Minibinder mutants against a helicase associated domain

The target was a helicase associated domain-containing protein from Actinomycetes.

Target sequence: MVAEWVSFNVIDTERQDWARGWAKLKEYVEREGHARVPYGHREGATPLGQWVAEQRRAFTAGEMNGLRARRLEQLGMVWSLADKRFQENLEAARAYYEEHWTLWAPRTAAMLDRPVGQWLSNLRRPGALDGHPEWKTALEAVDGDWNPSWPAAWQRH

Starting binder: SPEEFVDMLEEYMAAAGYDKDALEWALRQINKFEAHLPDDPDLMKRLEALKREAEERLREIAAAQ

All structures and binding outcomes here were predicted by computer, and none was measured.

The first mutant, F5N with K32R, was predicted to improve binding. In binder helix 1, F5 had rested against the target's T102 and W104, whereas N5 hydrogen-bonded to the target's H100 backbone and R156. In helix 2, R32 kept the lysine's bonds to the target's W101 backbone and D143, added a salt bridge to D145, and lay against Y97 and W101. Arginine's broad, flat cation plausibly suited this mix of acids and rings, but the binder also shifted, and neither mutation could be credited alone. This mutant became the current lead.

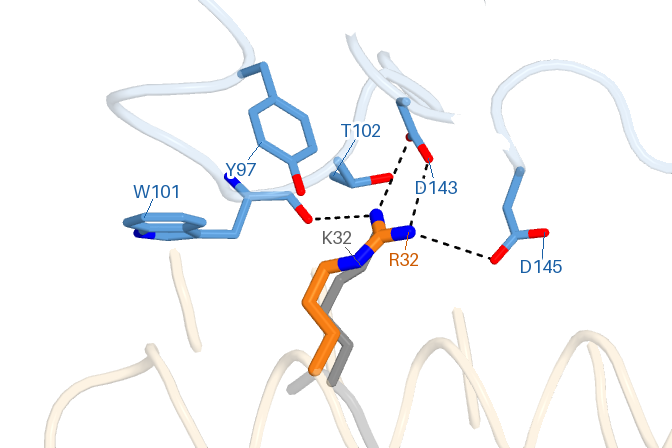
K32R beside the target's Y97, W101, D143 and D145, with the old side chain gray, the new one orange and target residues blue. These views use one predicted model apiece and draw its polar contacts as dashes; the text counts only contacts that most of the models share.

D19E with R28L was far less likely to bind, by the model. Binder loop residue D19 had only grazed the target's W150, while R28 in helix 2 had formed a salt bridge with the target's D145. The mutant could not be placed reliably, so its contacts were unknown, but leucine could not have supplied that charge pair.

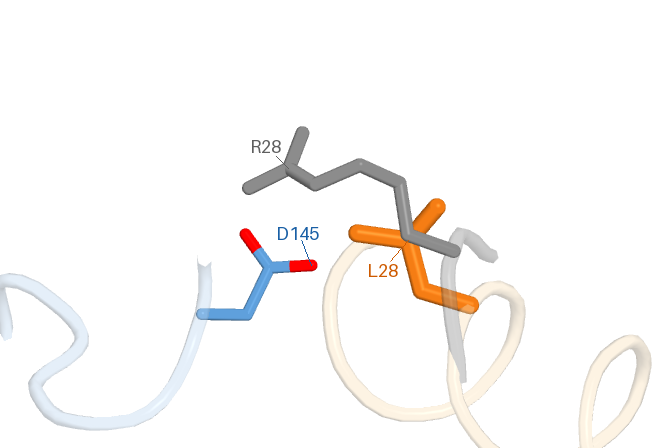
R28L beside the target's D145.

N5M with P41E left predicted binding about the same, and the current lead stayed. Methionine gave up the hydrogen bonds of N5 and merely brushed the target's T102, while binder E4 and M8 picked up the target's P106, perhaps in compensation. Position 41, in helix 3, had no lasting contact either way.

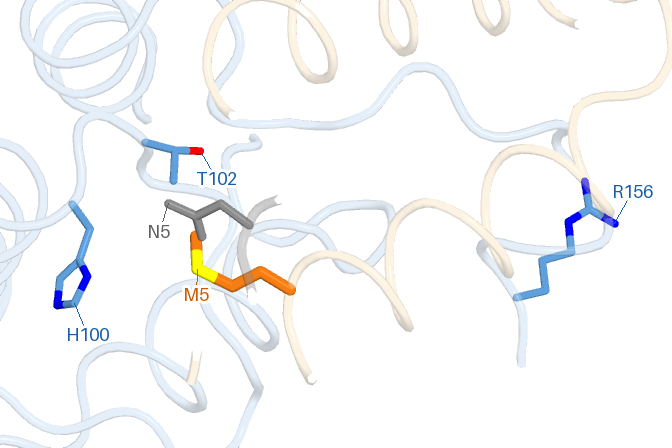
N5M near the target's H100, T102 and R156.

The calculation strongly disfavored D19M with R32Y. No dependable complex emerged. Since D19 had hardly reached the target, the likelier cause was the neutral tyrosine, which could not replace the salt bridges from R32 to the target's D143 and D145.

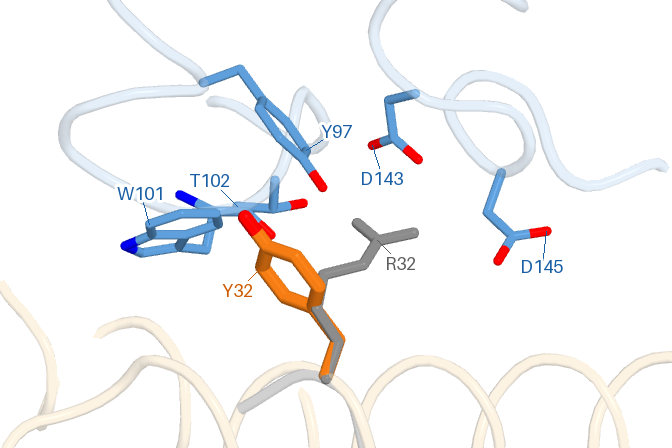
R32Y laid onto the earlier design's pose, near the target's Y97, W101, D143 and D145.

N5R with Q29L was predicted to diminish binding sharply. N5 had hydrogen-bonded to the target's H100 and R156, and Q29, in helix 2, to its D145. An arginine near R156 might have been repelled, but the mutant's placement was too uncertain to show which mutation was responsible.

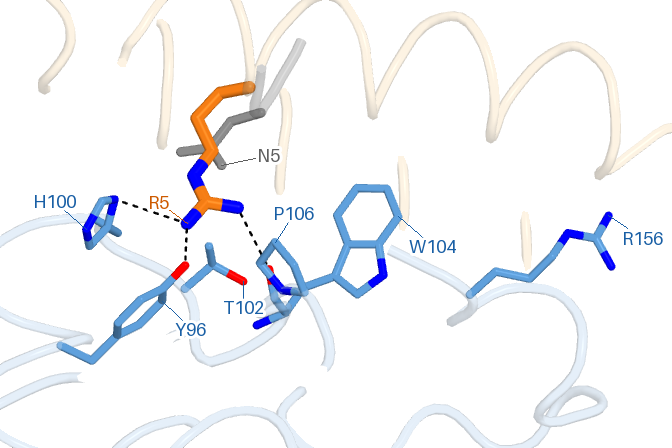
N5R near the target's H100, T102, W104 and R156.

E4W with H36F was predicted to destabilize the complex. In helix 1, W4 lay against the target's A105, P106 and R156, where E4 had made a backbone hydrogen bond to R156. In helix 2, F36 met the target's W101 much as histidine had. Binder N5 lost its hydrogen bonds and R32 left the target's Y97, suggesting that the added bulk disturbed useful contacts.

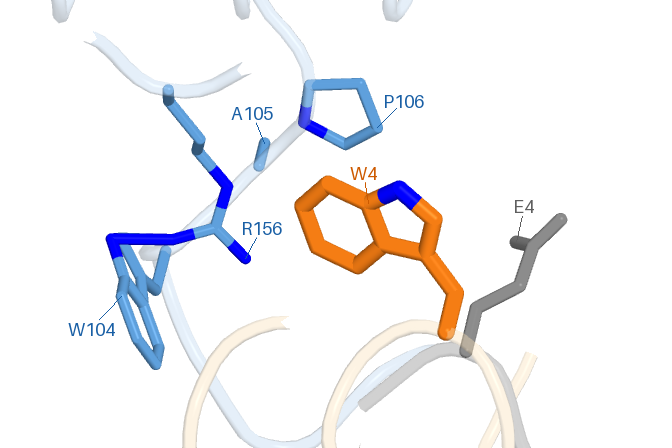
E4W beside the target's A105, P106 and R156.

D19E with R32N was less likely to bind, by the model. E19 settled against the target's W150. N32 hydrogen-bonded to the target's Y97 and W101 backbone, but the salt bridges to D143 and D145 were gone, so hydrogen bonding seemed a poor substitute for charge. That D19E allowed a defined complex here also pointed to R28L as the larger problem in their earlier pairing.

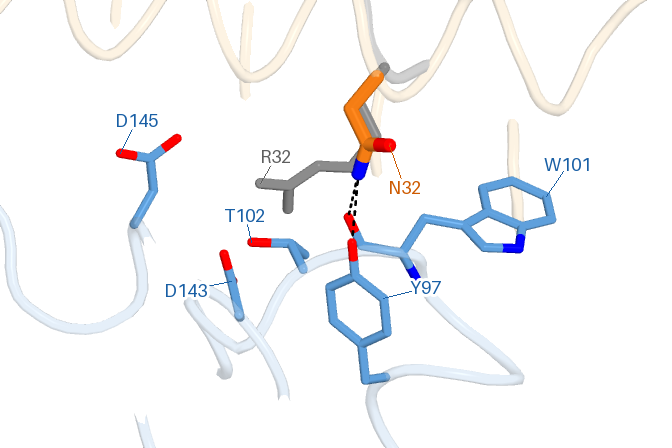
R32N among the target's Y97, W101, D143 and D145.

W25A alone was predicted to boost binding greatly. In helix 2, the tryptophan had touched the target's W104, D145 and P148 and hydrogen-bonded to the D145 backbone. Alanine kept only W104 and P148, and some hydrogen bonds elsewhere were lost. However, binder Y12 gained the target's W104, and A15 gained A153 and W154. The large ring had probably kept helix 1 from seating well on this aromatic surface. The mutant became the current lead.

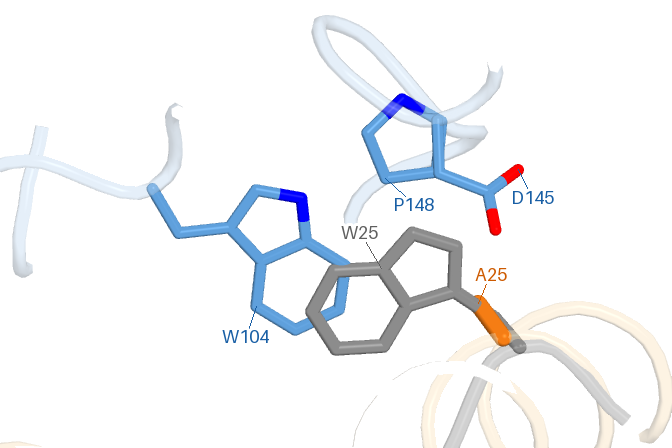
W25A beside the target's W104, D145 and P148.

R28K was predicted to impair binding. Lysine preserved the salt bridge to the target's D145 but lacked arginine's additional close packing there, and binder R32 now paired with D145 too. Charge alone was apparently not enough at position 28, and arginine was retained.

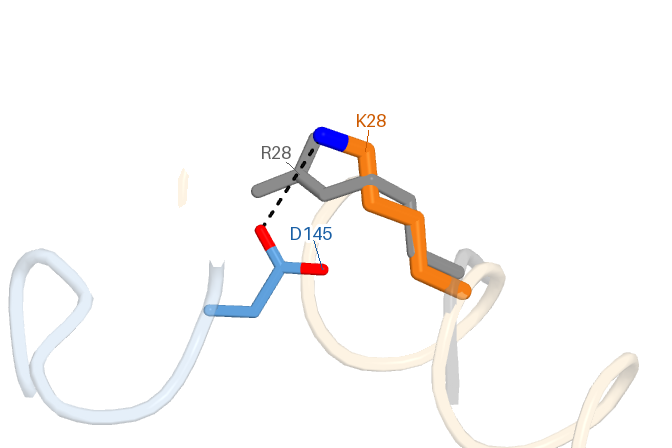
R28K beside the target's D145.

The calculation was essentially indifferent to L9R with D21I. L9 in helix 1 had skimmed the target's W104, whereas R9 hydrogen-bonded to the target's H100 backbone. Position 21 in helix 2 remained at the edge of the target's S149. The binder shifted, pulling its M8 off the target's W104 and W154 and bringing its E4 near the like-charged E99. Gains and losses may have cancelled, and neither mutation was kept.

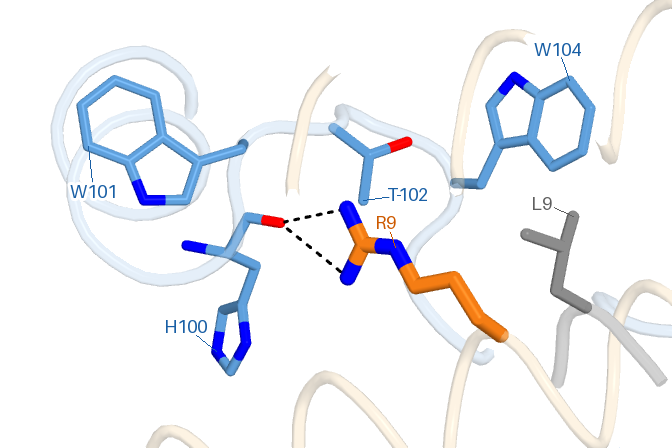
L9R near the target's H100 and W104.

N5Q with L37F also made no real difference to predicted binding. Q5 leaned on the target's H100 instead of hydrogen-bonding to its backbone, and F37, in a binder loop, made fuller contact with the target's W101 than leucine had. As with N5M, the asparagine's bond appeared replaceable. The current lead was unchanged.

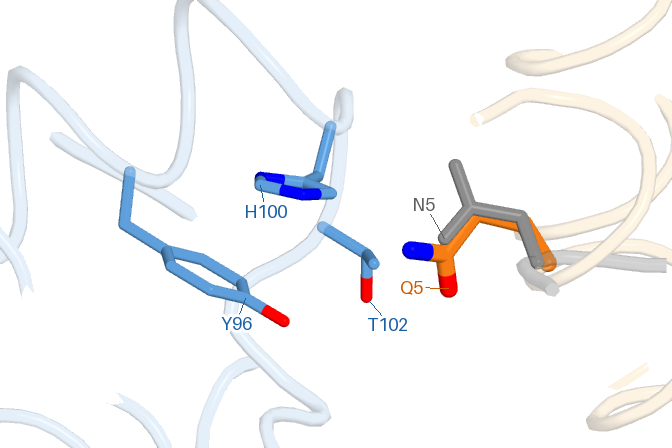
N5Q near the target's H100 and T102.

A25W with Q29M was predicted to destabilize the complex severely. The restored tryptophan recovered its contacts with the target's D145, but binder Y12 and A22 lost the target's P151, and A15 lost A153. Q29, which by then had hydrogen-bonded to the target's T102 and touched W104, gave way to a methionine against D145. The result agreed with a need for little bulk at 25, though M29 may have contributed.

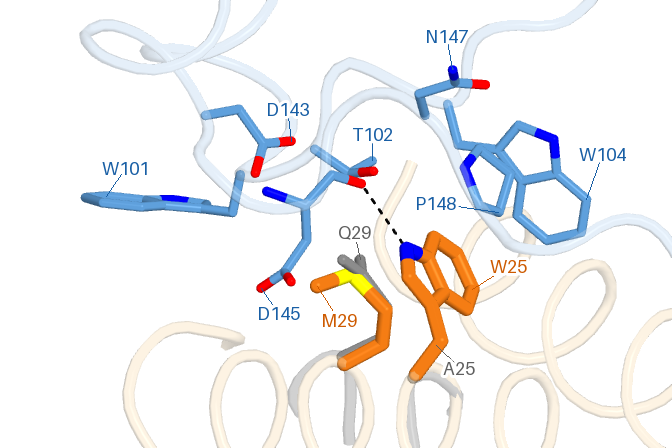
A25W and Q29M near the target's T102, W104, D145 and P148.

Q29L with E34M was favored by the calculation and became the current lead. Leucine traded the hydrogen bond to the target's T102 for nonpolar contact with T102 and W104, a reasonable match for a methyl group and an indole ring. Position 34, also in helix 2, made no persistent contact, so L29 was the likelier, unproven source of the gain. Its earlier poor showing had come alongside R5 and W25.

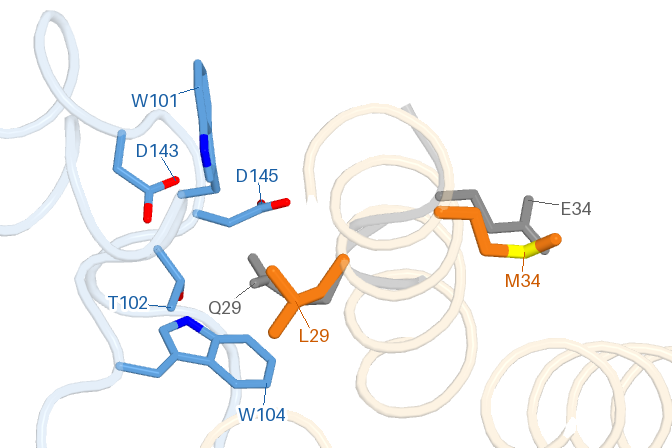
Q29L and E34M, with the target's W101, T102 and W104.

A22Q with I61V was predicted to stabilize the complex. In helix 2, A22 had touched only the target's P151. Glutamine kept that contact and reached further, hydrogen-bonding to the target's S149 and W150 backbone, although binder R32 no longer lay against W101. Position 61 in helix 3 stayed clear of the target, so the new polar bonds probably explained the gain. Both mutations entered the current lead.

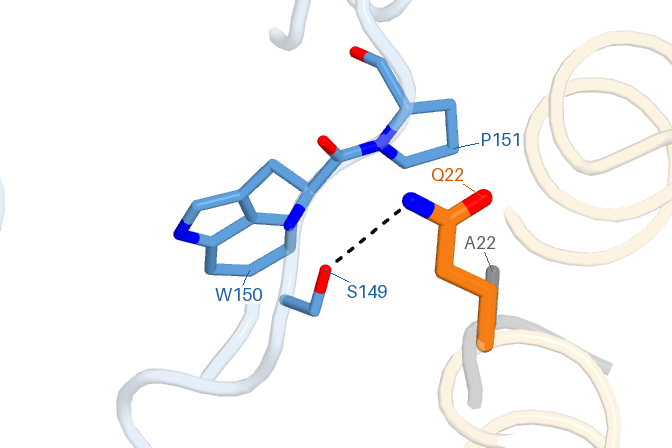
A22Q beside the target's S149, W150 and P151.

M8D with R32Y was predicted to impair binding drastically. M8 in helix 1 had nestled against the target's W104, W154 and R156, a largely aromatic site ill-suited to a short acid. Tyrosine again removed the charge that paired with the target's D143. The model found no trustworthy arrangement, and either mutation could have been the cause.

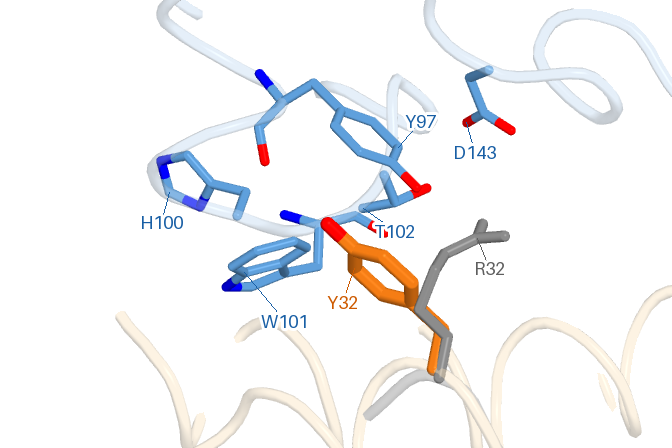
R32Y laid onto the earlier design's pose, near the target's Y97, W101 and D143.

L29Y with L37M was much less likely to bind, by the model. Y29 kept leucine's neighbors, the target's T102 and W104, and hydrogen-bonded to both, as well as to D143 and the D145 backbone. M37 lost leucine's faint contact with the target's W101, and binder N5 switched from the H100 side chain to its backbone. The contacts did not explain so large a drop, though tyrosine may have crowded the acids that served the binder's arginines.

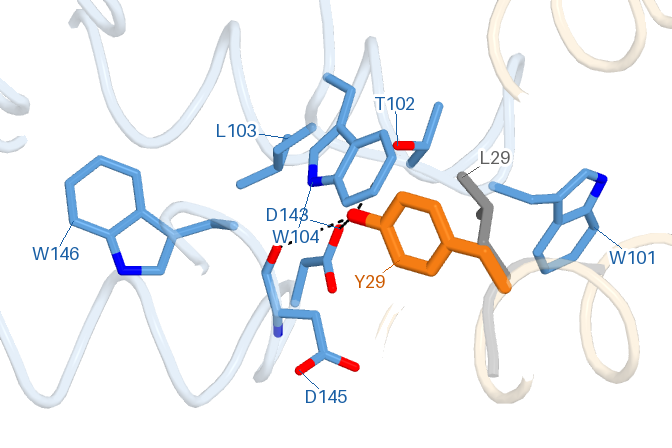
L29Y among the target's T102, W104, D143 and D145.

The best design overall carried F5N, A22Q, W25A, Q29L, K32R, E34M and I61V. Its interface was modelled with confidence, and it was predicted to be far more likely to bind than the starting design.

Final binder: SPEENVDMLEEYMAAAGYDKDQLEAALRLINRFMAHLPDDPDLMKRLEALKREAEERLREVAAAQ

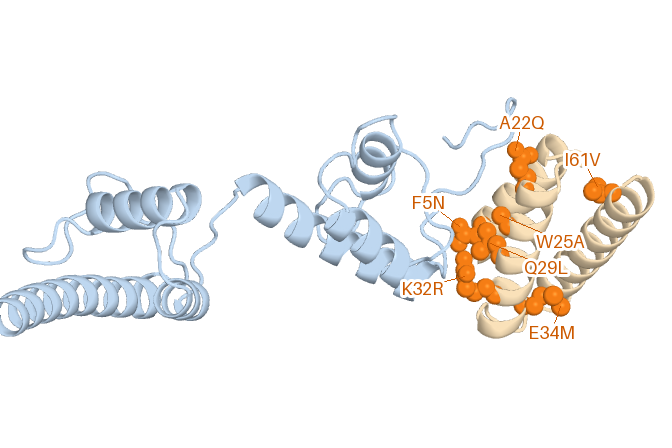
The final complex, with the target pale blue, the binder pale orange and side chains that differ from the start as orange spheres.

The predictions favored a binder that covered the target's W104 and the W150 to W154 stretch with nonpolar and aromatic side chains: M8, Y12 and A15 in helix 1, and a small A25 and medium-sized L29 in helix 2. They favored arginines at binder positions 28 and 32, facing the target's D145 and D143, and a glutamine at 22 to hydrogen-bond with the target's S149 and W150 backbone. Binder F33 and H36 covered the target's W101, while position 5 tolerated asparagine, glutamine or methionine.

The clearest things to avoid, by the model, were tryptophan at 25 and lysine in place of R28. Paired mutations also argued against neutral residues at 28 or 32, tyrosine at 29, an acid at 8, arginine at 5 and tryptophan at 4. Across these predictions, a side chain's fit mattered more than how many target residues it touched.